Nanobody design against the chaperone DnaJ

The target is the bacterial molecular chaperone DnaJ, possibly just one domain of it. The site spans helices and a loop, mixing hydrophobic side chains with arginines and acidic residues, so a binder has to cover nonpolar surface without stranding the charges beside it. All structures and effects here come from comparing computed models, and none is measured.

Target sequence: MGKYEEITKARKVLGLKEVATLQDIKNRYRELLKEWHPDLSNDNKEIRREKTVEIISAYRALMDYCEQYRFSFSKEEVEKYISPEEMWAKRFGRDPIWGNYSDDEQDEGI

Starting nanobody: QVQLVESGGGLVQVGGSLRLSCVVSGSLFSYSLIGWYRQAPGKRREMVADIIGDDNIKYAGSVKGRFTISRDNAKKTSYLQMNNVKPEDTGVYYCRLLAFDSYWGQGTQVTVSS

Numbering is sequential along each chain, without an antibody scheme. Residues belong to the binder unless labelled as the target's. The starting design is the first lead.

Candidate 1. Y31->Q in CDR1 is evaluated with D54->Q and K58->W in CDR2, and the result is a far looser predicted binder than the current lead. In the lead, Y31 rests on target P38 and R49, K58 lies against target R60, and D54 has no stable partner. The variant cannot be placed reliably, so no single mutation can be blamed.

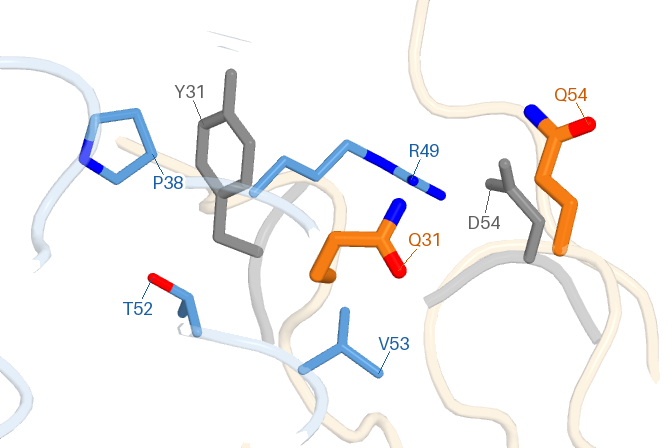
Y31->Q and D54->Q laid onto the earlier pose near target P38, R49, T52 and V53, with old side chains gray, new ones orange and target residues blue. In every panel, a dashed line is a polar contact in that particular model; the description keeps to bonds found in a majority of the models.

Candidate 2. Checked in silico, S32->R, L33->F and D50->F look like a large downgrade. S32 only grazes target I56, while L33 packs against target R60 and D50 forms a salt bridge to it. No dependable pose emerges; added bulk and the lost charge pair are both plausible causes.

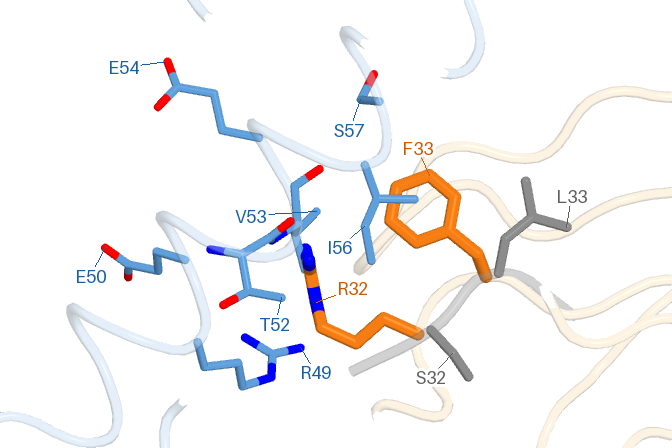
L33->F and S32->R laid onto the earlier pose near target V53, I56 and S57.

Candidate 3. With F100->I in CDR3, predicted affinity rises above the current lead's. Isoleucine keeps the packing on target L33 and K34 but releases target H37. CDR1 gains hydrogen bonds from S32 and the S30 backbone to that histidine, and from the L28 backbone to target D39. Removing the ring may let CDR1 settle onto the target loop. This becomes the lead.

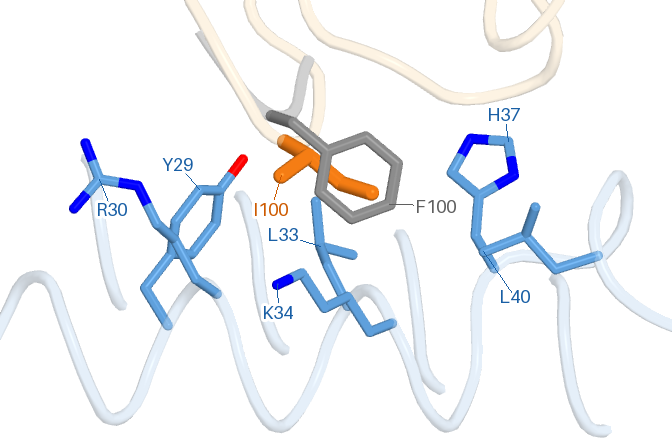
F100->I beside target L33, K34 and H37.

Candidate 4. The computed call for I100->V is that binding is down. Valine still touches target L33 and K34 and adds target R30, but the S30 and S32 hydrogen bonds to target H37 disappear. Smaller is not automatically better: isoleucine's extra carbon may help seat the binder. I100 stays.

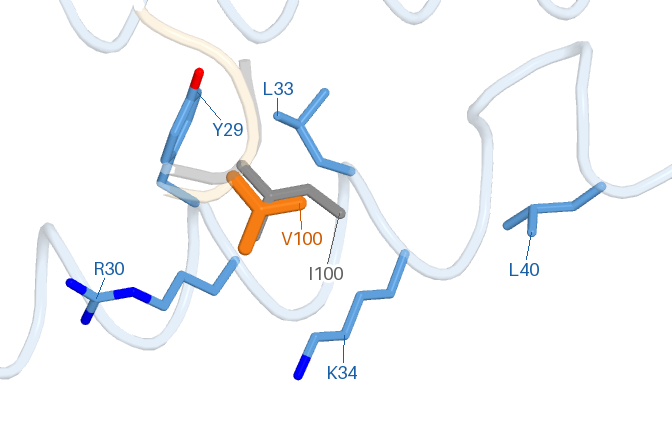
I100->V beside target R30, L33 and K34.

Candidate 5. With S32->Y, D54->T and K58->R, predicted binding goes up. Y32 trades a hydrogen bond to target H37 for packing on target L33 and H37, and T54 gives up the lead's salt bridge to target R49. R58, like the lysine, packs on target R60 and pairs with target D64, though its charge sits close to that arginine. L28 shifts from target H37 to packing on D39, losing its backbone hydrogen bond. The added aromatic packing may outweigh the polar losses, but nothing isolates it. All three mutations carry forward.

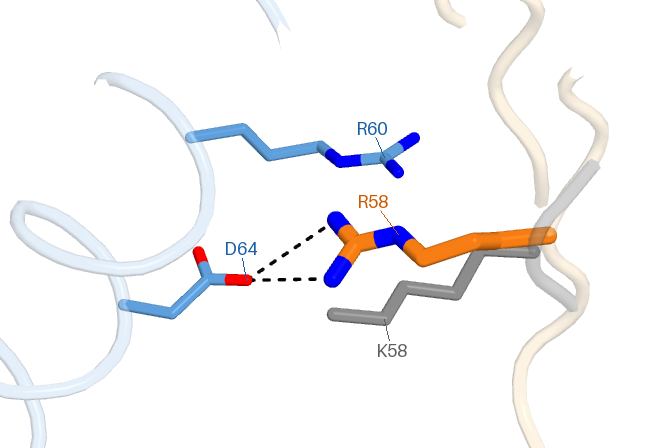
K58->R beside target R60 and D64.

Candidate 6. L28->I, L33->Y and D50->W give a much looser predicted binder than the current lead. I28 loses target D39, Y33 retains target I56 and R60, and W50 replaces the salt bridge to that arginine with packing. The pose moves, and I52, N56 and R58 all lose target R60, suggesting that the two larger rings crowd it.

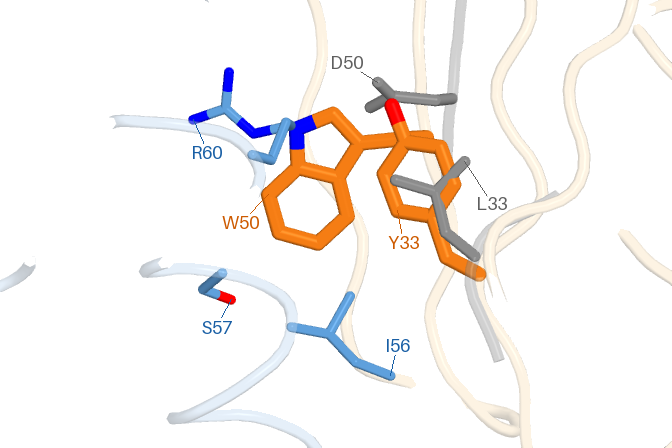
L33->Y and D50->W beside target I56, S57 and R60.

Candidate 7. In silico, D50->F, G53->L and A99->I look like a wash. F50 packs on target R60 without a salt bridge, L53 reaches target R49, T52 and V53, which glycine scarcely could, and I99 keeps the backbone hydrogen bond to target Y29. In the shifted pose, Y37 and T54 gain hydrogen bonds to target D64 and R49, while L28 and Y31 lose packing. Gains apparently offset losses, so the D50 bridge is dispensable in this combination. The lead stays.

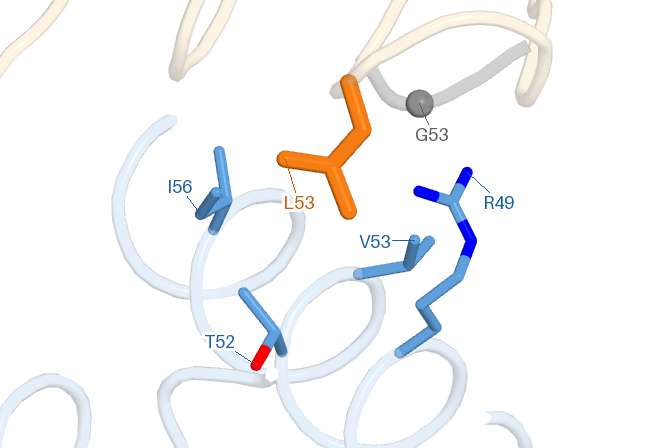
G53->L beside target R49, T52, V53 and I56.

Candidate 8. The I52->T variant's predicted affinity sinks far below the current lead's. In the lead, this CDR2 isoleucine lies across target V53, I56, S57 and R60; with threonine there is no reliable pose. Threonine keeps the branching but is shorter and polar, probably a poor cover for this largely nonpolar patch.

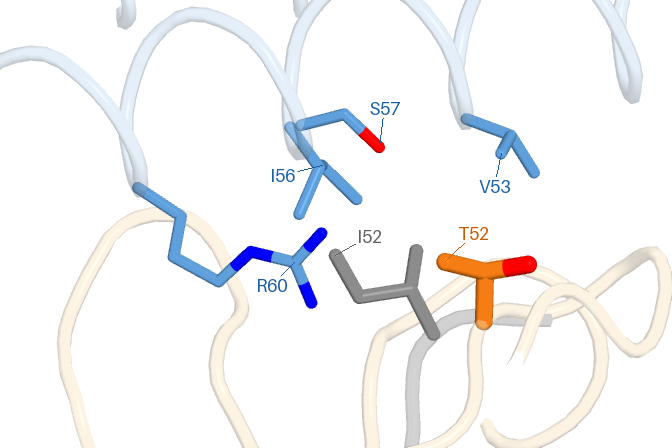
I52->T beside target V53, I56, S57 and R60.

Candidate 9. For Y32->P, D50->E and R58->Y, the modelled call is sharply down. Proline removes the ring that packs on target L33 and H37, glutamate lengthens the partner of target R60, and tyrosine cannot form a salt bridge to target D64. Without a trustworthy pose, their effects cannot be separated.

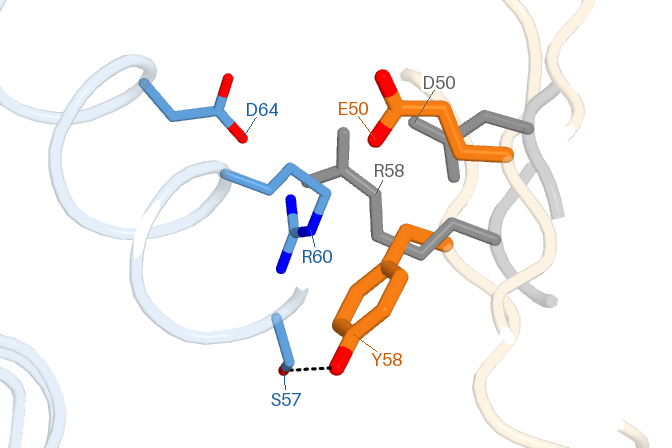
R58->Y and D50->E beside target S57, R60 and D64.

Candidate 10. With D50->E, I52->M and L98->M, expected binding falls steeply. E50 preserves the salt bridge to target R60, yet M52, N56 and R58 lose their contacts with that arginine. M98 holds target Y59 but loses target Y29. Keeping the charge pair evidently is not enough, perhaps because the longer side chains disturb the fit around it.

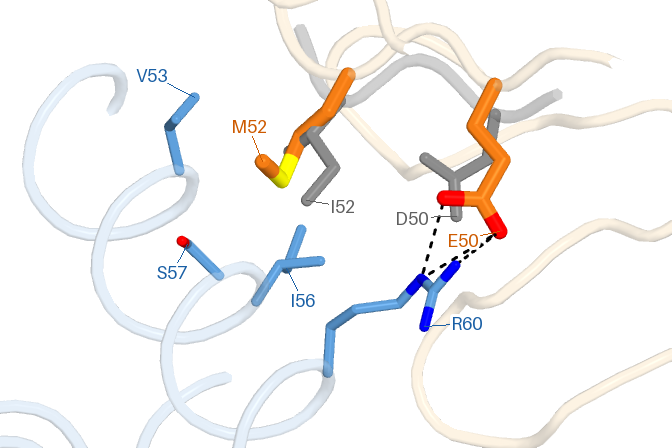
I52->M and D50->E beside target V53, I56, S57 and R60.

Candidate 11. Y31->M, I52->L and N56->Y yield a far weaker predicted binder than the current lead. M31 leaves target P38 and R49 for T52, L52 keeps only target V53 and I56, and Y56 swaps a hydrogen bond to target R60 for packing on V53. The binder shifts, and new CDR3 contacts with target Y59 and R60 apparently fail to compensate.

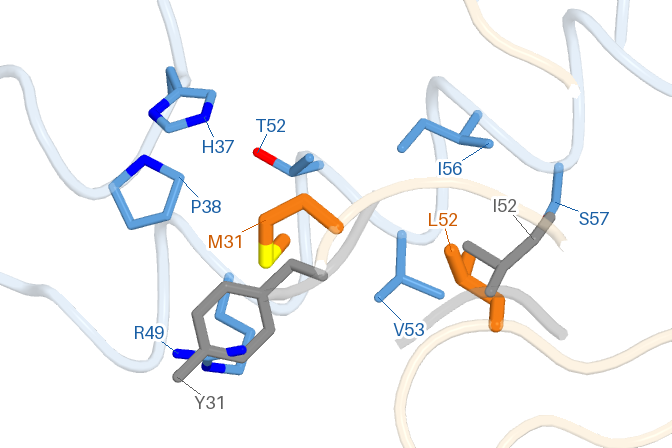
Y31->M and I52->L near target P38, R49, T52, V53 and I56.

Candidate 12. Checked in silico, L33->K looks like a major downgrade. The CDR1 leucine packs on target I56 and R60, whereas lysine hardly reaches either. N56 gains a hydrogen bond to target S57, but the likely cost is greater: lost hydrophobic cover and a positive charge near an arginine.

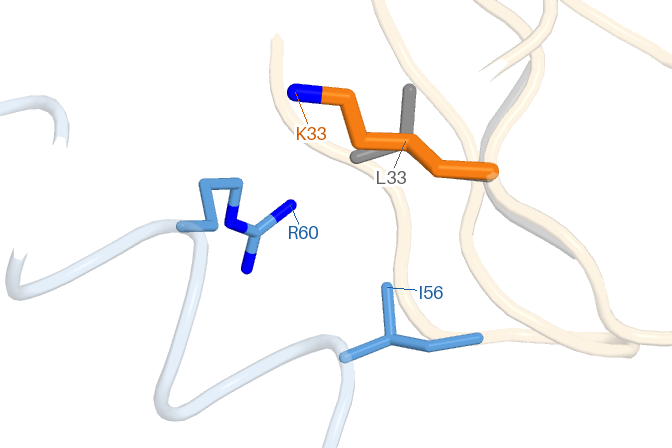
L33->K beside target I56 and R60.

Candidate 13. With I52->W, predicted affinity drops well below the current lead's. Tryptophan keeps target V53 and I56, leaves S57 and R60, and spreads onto P38, R49 and T52. The pose shifts and Y31 loses target P38 and R49, as though displaced by the indole. Touching more residues need not mean a better fit.

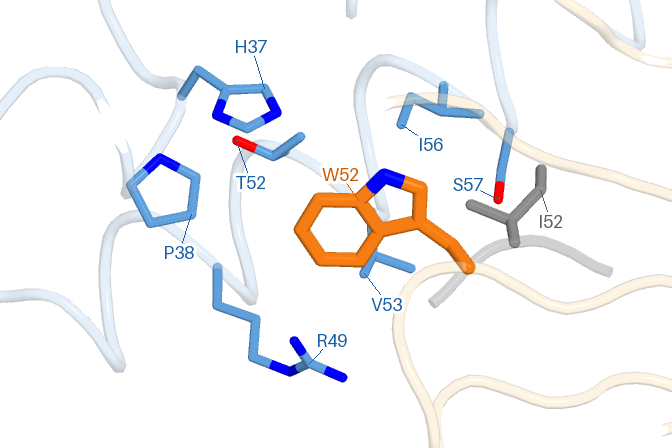
I52->W near target P38, R49, T52, V53 and I56.

Candidate 14. The computed call for S30->N, D50->Y and L98->K is far down, with no credible pose. In the lead, S30 only brushes target H37, D50 pairs with target R60, and L98 packs on target Y29 and Y59. A charge against those rings may be costly, though all three mutations remain suspects.

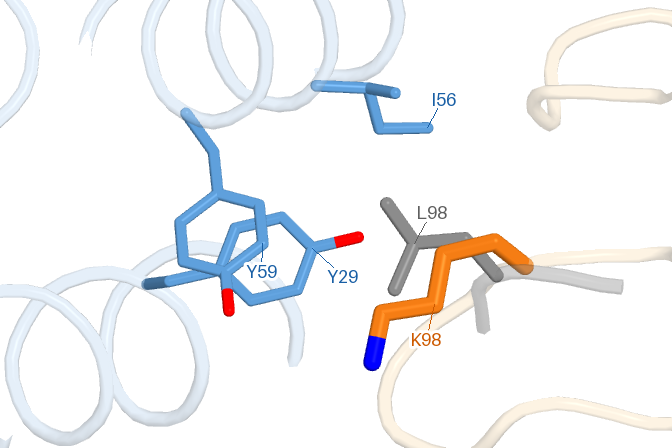
L98->K beside target Y29, I56 and Y59.

Candidate 15. With L28->Q, Y31->V and Y32->S, predicted binding goes up. V31 keeps packing on target P38 and R49, adds T52, and exchanges a hydrogen bond to target R49 for a backbone one to H37. Q28 and the restored S32 barely meet the target, and I100 loses target K34, but S30 now hydrogen bonds to target D39 through backbone and side chain. Shedding two rings may let CDR1 nestle closer to the target loop. The three carry forward together.

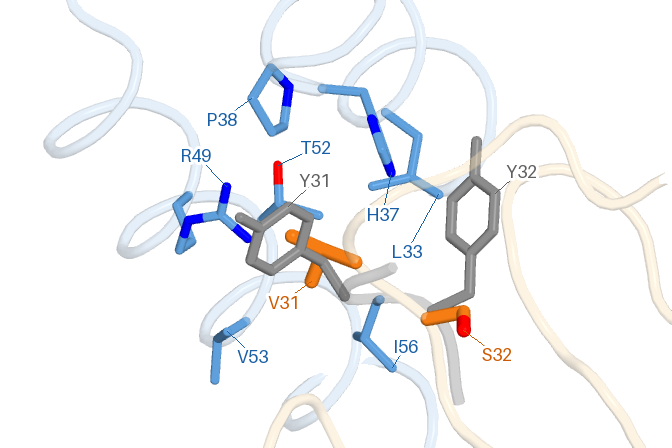
Y31->V and Y32->S near target H37, P38, R49 and T52.

Candidate 16. F29->Y, L98->Y and I100->W give a looser predicted binder than the current lead. The new tyrosine at 29 still rests on target H37, Y98 trades target Y29 for R60 while keeping Y59, and W100 trades target L33 for K34. R96 gains a salt bridge to target E67, but I52 and N56 lose target R60. Bulkier CDR3 side chains may be unseating CDR2.

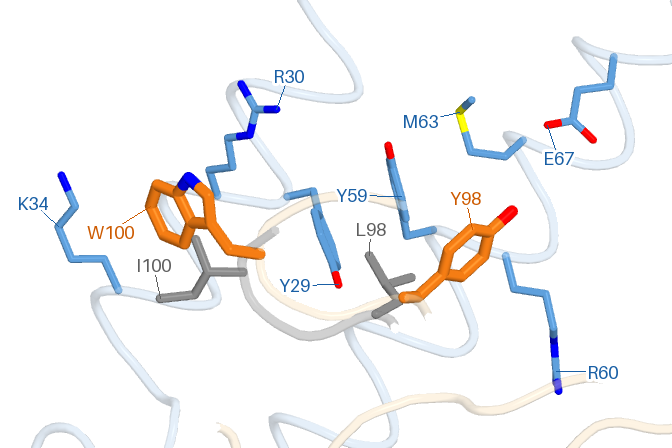
L98->Y and I100->W near target Y29, R30, K34, Y59 and R60.

Candidate 17. In silico, S30->A, D50->P and D101->S look like a severe downgrade, and the pose is uncertain. Alanine lacks the hydroxyl that bonds to target D39, while proline removes the charge facing target R60 and may distort the backbone. D101 only skims target R30 in the lead, making it a less obvious cause.

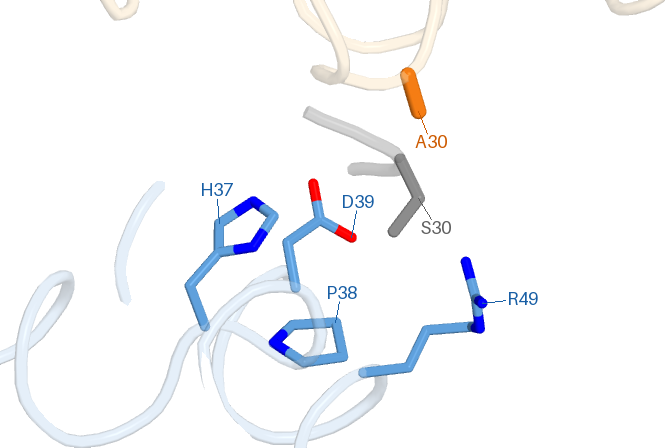
S30->A laid onto the earlier pose near target H37, P38 and D39.

Candidate 18. With V31->F, N56->S and I100->F, predicted affinity sinks far below the current lead's. F31 keeps valine's contacts and adds packing on target H37. F100 packs on target L33 and K34, with a backbone hydrogen bond to R30. S56 touches target V53 instead of bonding to R60, which I52 also loses. That loss may matter, as may returning to the phenylalanine that fared worse than isoleucine in candidate 3.

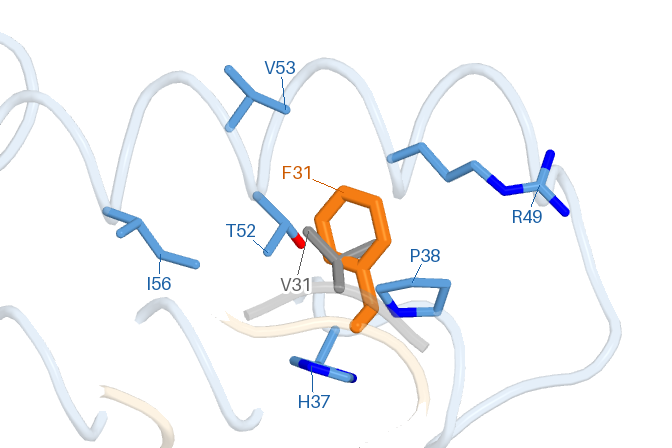
V31->F near target H37, P38, R49 and T52.

Candidate 19. The modelled call for F29->N is down. Both side chains pack on target H37, so the contacts do not explain the drop. The phenyl ring may cover the histidine better or support the shape of CDR1.

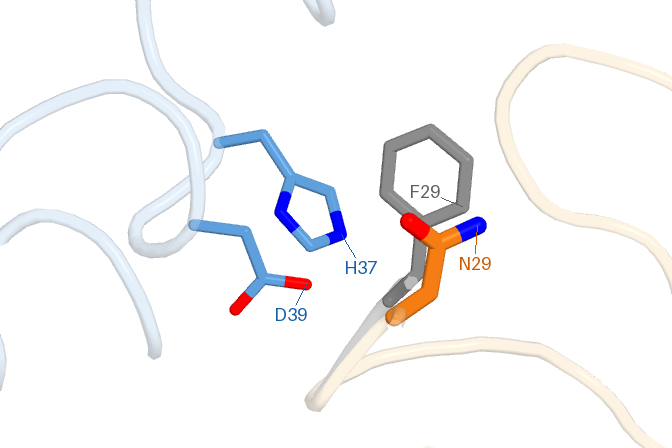
F29->N beside target H37 and D39.

The best design is candidate 15, predicted to bind far better than the start, with a confidently modelled interface. It carries L28->Q, Y31->V, D54->T, K58->R and F100->I.

Final sequence: QVQLVESGGGLVQVGGSLRLSCVVSGSQFSVSLIGWYRQAPGKRREMVADIIGTDNIRYAGSVKGRFTISRDNAKKTSYLQMNNVKPEDTGVYYCRLLAIDSYWGQGTQVTVSS

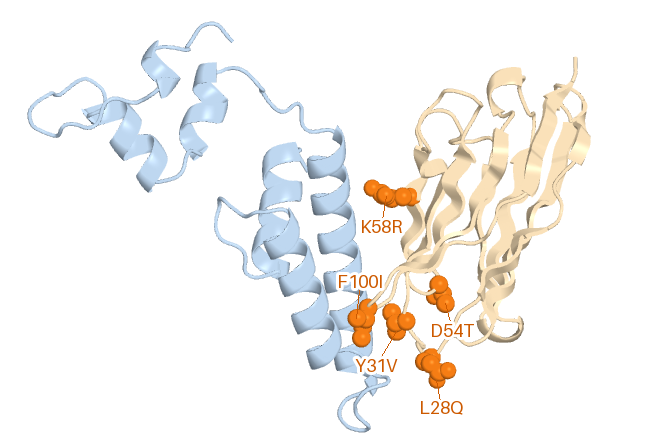
The final complex, with the target pale blue, the binder pale orange and side chains that differ from the start as orange spheres.

Against this target, the predictions favor medium-sized aliphatic side chains on the helices: I52 across target V53, I56, S57 and R60, L33 on target I56 and R60, and I100 on target R30 and L33. Single mutations support each choice. L98 on target Y29 and Y59, and the A99 backbone bond to target Y29, complete that face.

Around target R60, the favored arrangement is an acidic D50, a hydrogen-bonding N56, and R58 reaching to target D64. At the target's H37 to D39 loop, it is an aromatic F29, a hydroxyl-bearing S30 and a compact V31. Of these, only F29 is tested alone, and the D50 salt bridge can be traded away at no predicted cost when other contacts are gained.

The models disfavor threonine or tryptophan at 52, lysine at 33, asparagine at 29, and valine or phenylalanine at 100. They also argue against combinations that pull I52 and N56 off target R60, even when new contacts appear elsewhere.